The target is a TetR family transcriptional regulator C-terminal domain-containing protein from Streptosporangiaceae.

Target sequence: MATHSAERGRTTRQRLLDGLAAELTARPGIGEGVDWLLGELSRYSGADPASLLVLEMFLASTRLPELRERLGVQIGGFRAVVASWLTARGYRGDAEAAAALLAASLDGIVLHRVLDPGLDPAAQAGPLRAMFAAGQTAPGPASGPRTRTRRTEA

Starting minibinder: MFALLLYLREEYGIEPENRRVREKVEAFNRKMRELLDSDPEEFERSFPDALKEFLEEIAEVRAEEAD

Predicted complex (target, then binder):
């Protein structure tokens, strides 16, 4: 049985980023990955304790350089995983800019839910998927099977 | 923000459906908010260490549950 000795030098952060990459890769395409991200986001009302903790961390980071650096590392890791995933799925544009835009969009939805609990993250799926459609090599002739894989799950 | 929420969930189990951890996060948030209200300079000095200690406590609880 192989040990986890190769993982003794890895941070738990790296294992988490590997898990994020695996979840996104398990989806057939970019649209399904966007749907998964929105589904995960839907678990947070914005007024829940975790969301409030993150808001406090952001506020504190504006005045605490060490905290700011630590949070930046986590955010940067997330964006890097998303950018790599987009590239692997055939996104031909600037994948780093697209990942930053997607991350910012998800952040904005959570933030707006603090003030507007009725804001439904799933309602944003169409616009978000459309933002990335032009950057992906579209399968023009085989568009029919698209309906068979349009299943969405929160 | 959302990236940090995913990080907290995956690393520490901090998410809405985890009631045990949720209650601990609520208590931590309340303690820190009270400190900020009463002594903003002490909040600024102590929050990074307090957060680190809190997250380490949660990680220990999660590790025990994983076994």
């Amino acid at each position: 049985m192989a040990t986890h000795s190769a993982e003794r030098g890895r941070t738990t952060r790296q294992r988490l980023l590997d898990g994020l990459a695996a979840e996104l890769t398990a989806r057939p395409g970019i649209g399904e990955g966007v749907d998964w991200l929105l589904g995960e986001l839907s678990r947070y009302s914005g007024a829940d304790p975790a969301s409030l903790l993150v808001l406090e961390m952001f506020l504190a980071s504006t005045r605490l350089p060490e905290l700011r650096e630590r949070l930046g590392v986590q955010i940067g890791g997330f964006r890097a995983v998303v950018a790599s995933w987009l590239t692997a799925r055939g996104y031909r544009g600037d994948a780093e800019a697209a990942a930053a835009l997607l991350a910012a969009s998800l952040d904005g939805i959570v933030l707006h839910r603090v003030l507007d609990p009725g804001l439904d993250p799933a309602a944003q799926a169409g616009p978000l998927r459309a933002m990335f459609a032009a950057g992906q090599t579209a399968p023009g002739p085989a568009s029919g099977p698209r309906t068979r894989t349009r299943r969405t799950e929160a | 923000m959302f990236a940090l929420l995913l990080y907290l969930r995956e690393e520490y189990g901090i998410e809405p459906e985890n009631r045990r951890v949720r209650e601990k996060v609520e208590a931590f948030n309340r303690k820190m908010r009270e400190l900020l209200d009463s002594d903003p300079e002490e909040f600024e000095r102590s929050f990074p260490d307090a957060l680190k200690e809190f997250l380490e406590e949660i990680a220990e609880v999660r590790a025990e549950e994983a076994d």

All structures and binding outcomes here are computed, not measured.

## Mutant 1: I14S

In silico, I14S should sharply lower affinity. The binder's Ile14, in the loop after helix 1, rests against the target's Ala50. With serine, the model cannot place the binder reliably, suggesting that this loop needs a hydrophobic side chain here.

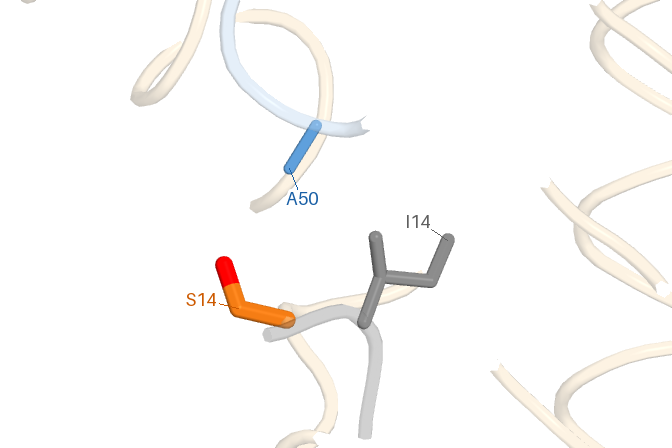
I14S overlaid on the earlier pose near Ala50, with the old side chain gray, the new one orange and target residues blue. Here and below, any dashes link polar atoms that lie close in one sampled model; the discussion ignores those that don't recur across predictions.

## Mutant 2: L51A

Given L51A, predicted binding drops. Leu51 in the binder's helix 3 meets the target's Met57, and alanine is probably too short to reach. A new salt bridge from the binder's Arg33 to the target's Glu56 does not compensate.

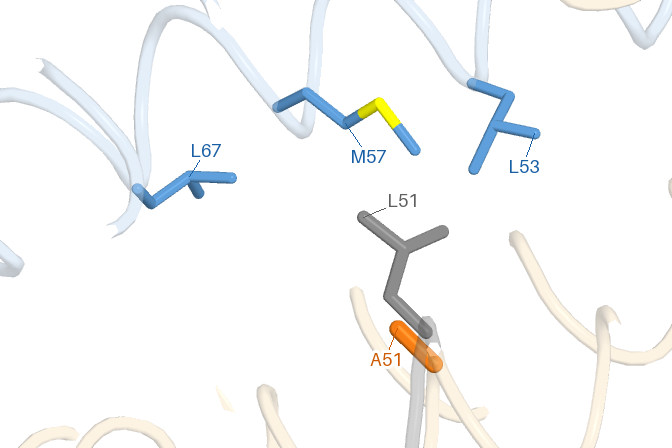
L51A beside the target's Leu53, Met57 and Leu67.

## Mutant 3: L6M

For L6M, the computed trend in binding is flat. Methionine in helix 1 keeps leucine's contact with the target's Phe78 and adds Leu16, apparently an even trade between similar hydrophobic residues. The starting design stays.

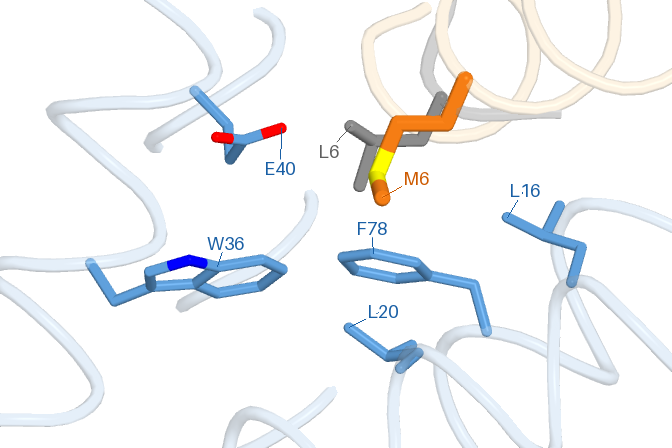
L6M beside the target's Leu16 and Phe78.

## Mutant 4: L4Q/E15F/P16F

In silico, L4Q/E15F/P16F should weaken binding. The binder's Leu4 sits among the target's Val54, Phe58, Leu71 and Ile75. Glutamine gains hydrogen bonds but loses Ile75, and its amide may suit this oily pocket poorly. In the binder's loop, Phe16 touches more of the target than proline does, but Phe15 forfeits a salt bridge to the target's Arg43.

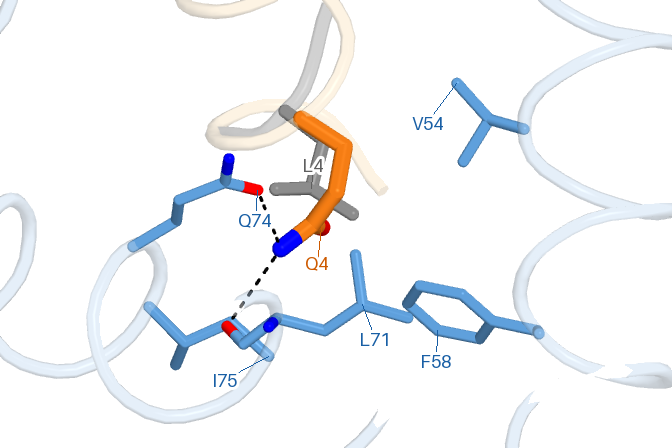
L4Q among the target's Val54, Phe58, Leu71, Gln74 and Ile75.

## Mutant 5: A3T/R9K/E15N

With A3T/R9K/E15N, modelled binding falls. The binder's Thr3 trades contact with the target's Ile75 for a backbone hydrogen bond to Asp107. Lys9 and Asn15 give up salt bridges to the target's Glu40 and Arg43, respectively, which may be the larger cost.

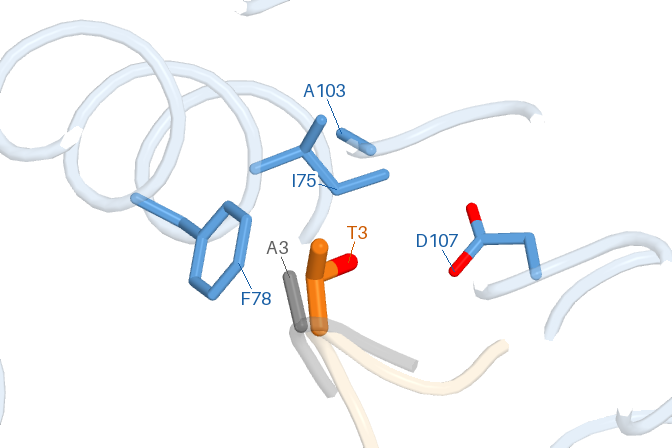
A3T near the target's Ile75, Phe78 and Asp107.

## Mutant 6: L6F/I14L/R22N

For L6F/I14L/R22N, predicted binding points upward, making this the best design so far. The binder's Phe6 extends beyond the target's Phe78 to Leu16 and Leu20. Leu14 only grazes the target but remains hydrophobic, and Asn22 in helix 2 keeps contact with the target's Pro49. The ring's broader packing is a plausible cause, though no mutant isolates it.

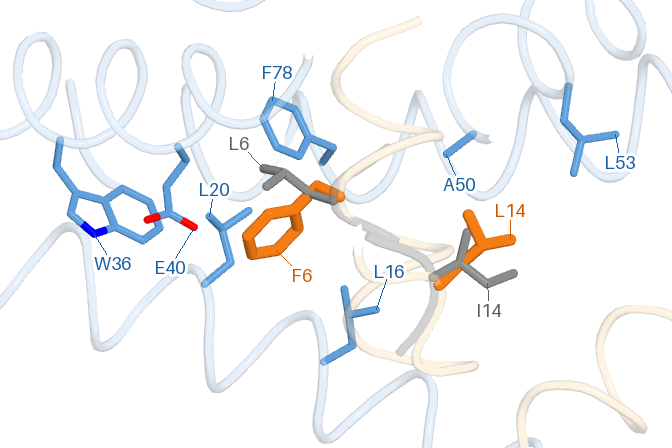
L6F and I14L near the target's Leu16, Leu20, Ala50 and Phe78.

## Mutant 7: E15R

In silico, E15R should greatly reduce affinity. The binder's Glu15 pairs with the target's Arg43, whereas arginine finds no lasting partner. Replacing attraction with likely repulsion would explain the loss, and both earlier mutants lacking this acid also fare worse.

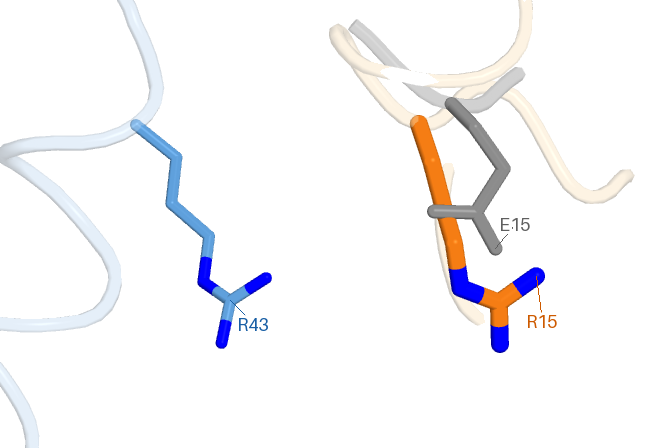
E15R beside the target's Arg43.

## Mutant 8: M1N/E17D/F43E

Given M1N/E17D/F43E, predicted binding drops steeply, and no reliable pose emerges. The binder's Met1 normally nestles among the target's Val54, Leu55 and Val110, while its Phe43 lies against the target's Glu56 and Ala60. Asparagine removes a hydrophobic anchor, and glutamate could repel Glu56. Asp17 shortens another partner of the target's Arg43. These effects cannot be separated.

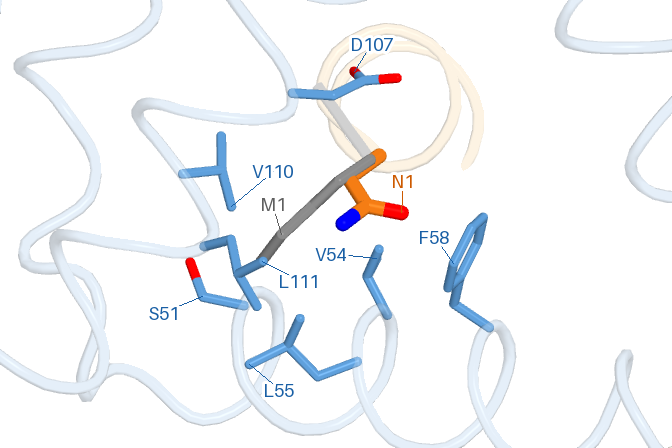
M1N near the target's Val54, Leu55, Asp107 and Val110.

## Mutant 9: V25T

The computed direction for V25T is toward stronger binding, and the mutation is kept. Threonine in helix 2 resembles valine in shape and touches the same target residues, Pro49 and Leu53. The binder's Phe54 now also reaches Leu53, but the contacts do not clearly explain the gain.

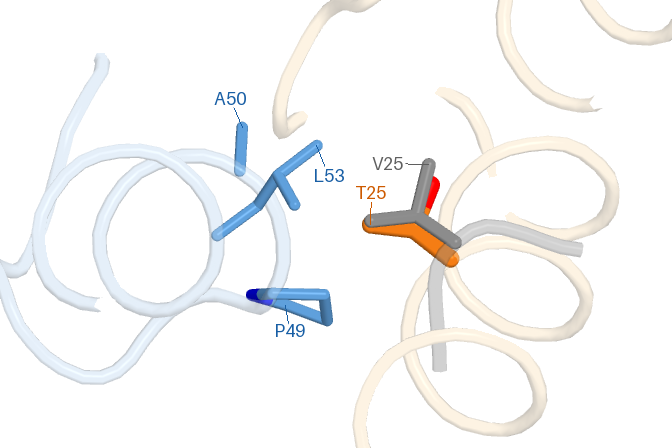
V25T beside the target's Pro49 and Leu53.

## Mutant 10: Y7F

In silico, Y7F should raise affinity, so it joins the best design so far. The binder's Tyr7 touches the target's Leu16 and Gln74, and phenylalanine adds Leu17, Leu20 and Phe78. A hydroxyl is costly to bury without a hydrogen-bond partner, so removing it probably lets the ring settle deeper among these hydrophobic residues.

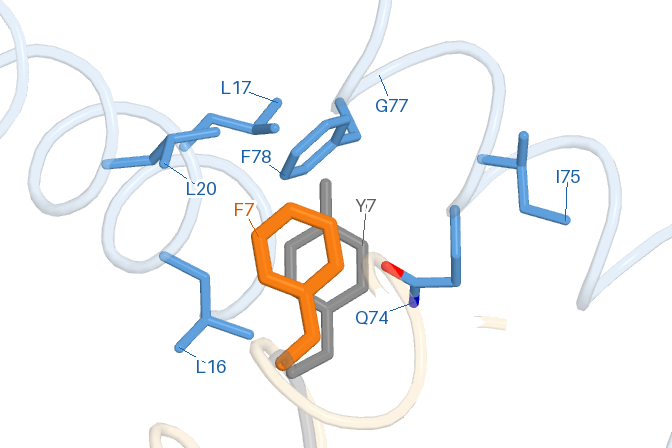
Y7F among the target's Leu16, Leu17, Leu20, Gln74 and Phe78.

## Mutant 11: F2N/E44I/L51I

With F2N/E44I/L51I, expected binding falls a long way. Asparagine at binder position 2 hydrogen-bonds to the target's Asp107 but loses the ring's contacts with Glu40, Leu41 and Phe78. The neighboring Met1 also shifts, suggesting a disturbed N-terminal anchor. In helix 3, Ile44 moves from the target's Leu64 to Arg63, while Ile51 keeps leucine's partners.

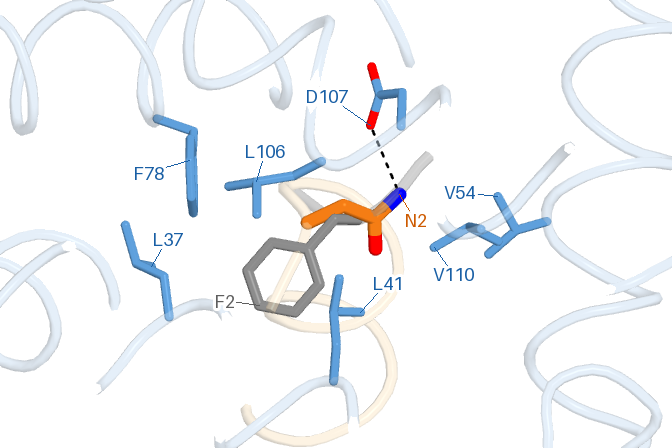
F2N among the target's Leu41, Phe78, Leu106 and Asp107.

## Mutant 12: E44D/F47Y/D67A

For E44D/F47Y/D67A, modelled binding trends upward, and all three mutations carry forward. The binder's Asp44 keeps contact with the target's Leu64 and forms a salt bridge with Arg63, which may account for the gain. Tyr47 retains phenylalanine's contacts with the target's Met57, Ala60, Leu64 and Leu67. The binder's last residue has no lasting contact in either form.

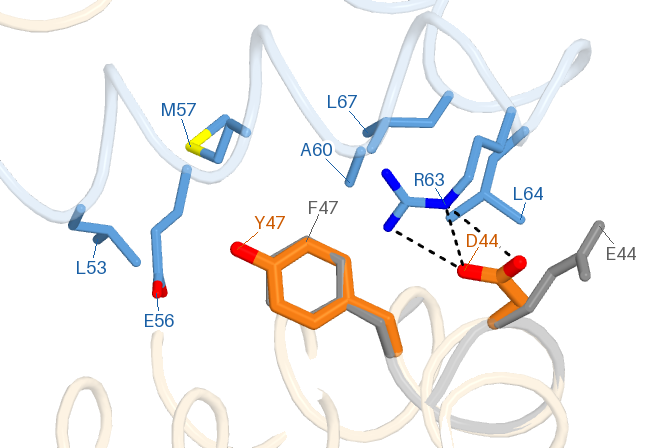
F47Y and E44D near the target's Met57, Ala60, Arg63 and Leu64.

## Mutant 13: F7Y/E17A/A50D

In silico, F7Y/E17A/A50D should lower affinity. Restoring the binder's Tyr7 loses the target's Leu17, Leu20 and Phe78, mirroring mutant 10. Ala17 also gives up the salt bridge to the target's Arg43, while binder position 50 stays off the interface.

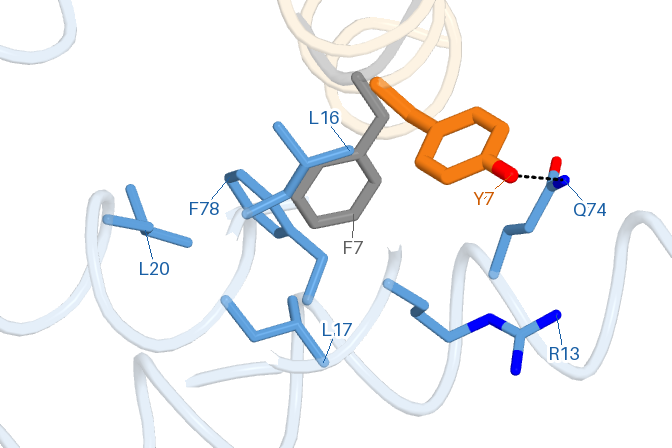
F7Y among the target's Leu16, Leu17, Leu20 and Phe78.

## Mutant 14: A3G/E17D/L51F

Given A3G/E17D/L51F, predicted binding declines. The binder's Gly3 only brushes the target's Phe78 and may loosen helix 1. Asp17 preserves the salt bridge to the target's Arg43. Phe51 keeps leucine's partners, but the binder's Leu8 and Tyr47 lose the target's Met57, perhaps through crowding.

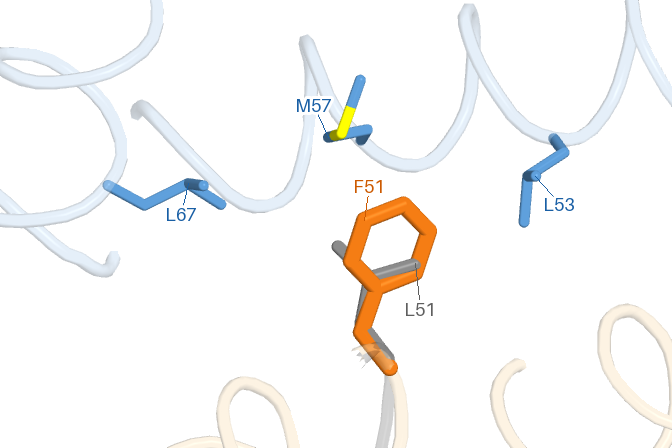
L51F beside the target's Leu53 and Met57.

## Mutant 15: F2L/F6E/E17L

The computed direction for F2L/F6E/E17L is toward weaker binding. The binder's Leu2 cannot reach the target's Phe78. Glu6 abandons the target's Leu20 and Trp36, gaining a hydrogen bond to Tyr44 but approaching the like-charged Glu40. The binder's Phe7 also loses packing, and Leu17 cannot form a salt bridge. Disruption of the aromatic cluster is a likely contributor.

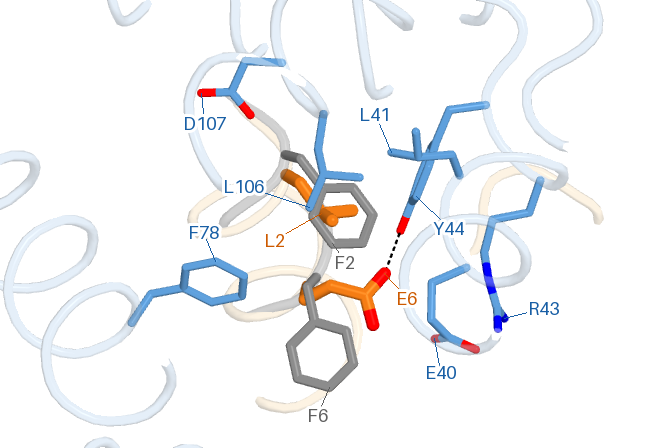
F2L and F6E near the target's Glu40, Leu41, Tyr44 and Phe78.

## Mutant 16: E10Q

In silico, E10Q should leave affinity about unchanged, and it is not kept. Both side chains at this helix 1 position merely skim the target's Leu16, so the charge appears to matter little.

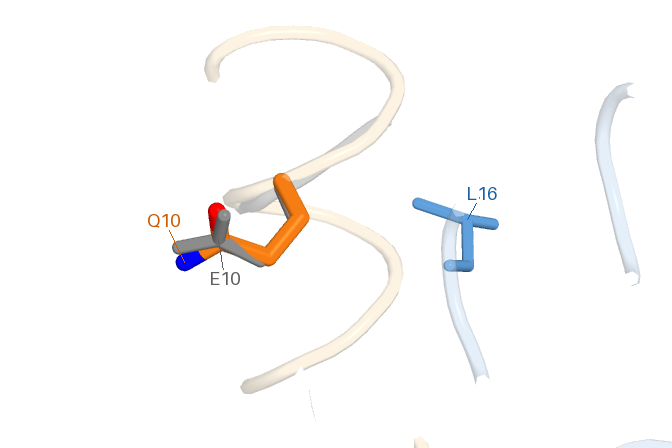
E10Q beside the target's Leu16.

## Mutant 17: E17W

With E17W, predicted binding stays level, and the binder keeps Glu17. Tryptophan loses the salt bridge to the target's Arg43 but still lies against it. An aromatic face can interact favorably with arginine, which may offset the loss.

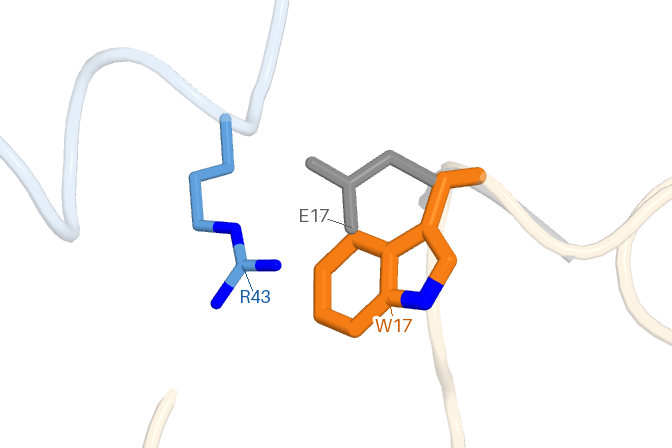
E17W beside the target's Arg43.

## Mutant 18: F6Y/P48L/L51W

For F6Y/P48L/L51W, modelled binding points downward. The binder's Tyr6 still meets the target's Leu20 and Trp36, while Leu48 shifts from the target's Leu64 to Glu66 and Leu67. Trp51 keeps leucine's partners, but the binder's Leu8 loses the target's Met57, as in mutant 14, again hinting at crowding.

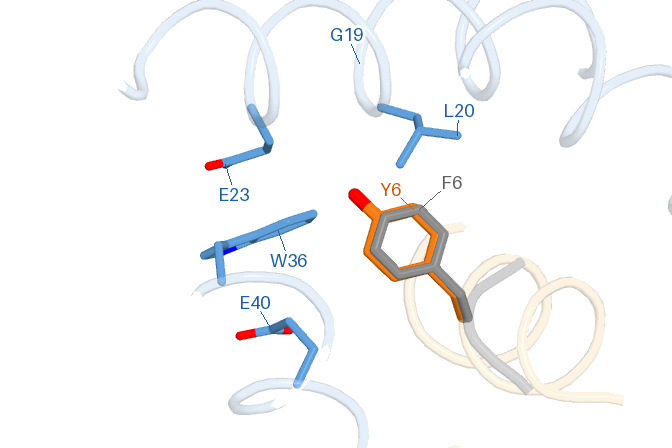
F6Y beside the target's Leu20 and Trp36.

## What the target wants

The best design overall is mutant 12, carrying L6F/Y7F/I14L/R22N/V25T/E44D/F47Y/D67A. It is predicted to bind far better than the start, with a confidently modelled interface.

Final sequence: MFALLFFLREEYGLEPENRRVNEKTEAFNRKMRELLDSDPEEFDRSYPDALKEFLEEIAEVRAEEAA

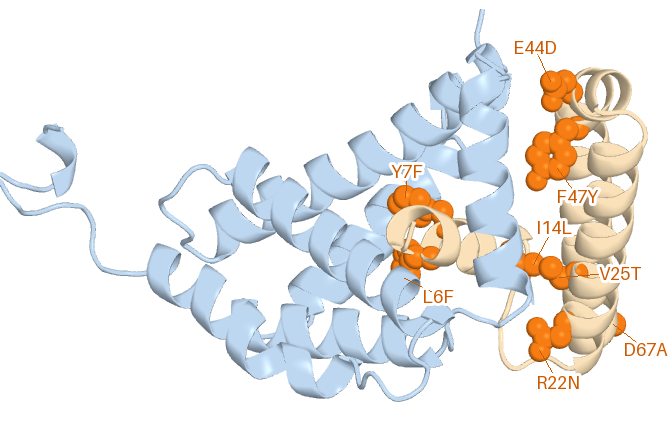
The final complex, with the target pale blue, the binder pale orange and side chains that differ from the start as orange spheres.

The predictions favor a hydrophobic N-terminus and first helix. The binder's Met1 and Phe2 flank the target's Asp107 and hydrogen-bond to it through their backbones, with Ala3 and Leu4 continuing the nonpolar face. Phenylalanines at positions 6 and 7 cover the target's patch around Leu20. The evidence is clearest at position 7, where phenylalanine outperforms tyrosine.

Beyond that helix, the predictions favor a hydrophobic residue at binder position 14, threonine over valine at 25, and leucine at 51 against the target's Leu53 and Met57, with an aromatic ring nearby at 47. Complementary charges border these patches: the binder's Arg9, Glu15 and Asp44 suit the target's Glu40, Arg43 and Arg63, respectively. Binder positions 10 and 17 tolerate some change.

The clearest things to avoid are serine at binder position 14, a positive charge at 15 and alanine at 51. Polar residues at 1, 2, 4 or 6 and bulky rings at 51 also look unfavorable, though they appear only alongside other mutations.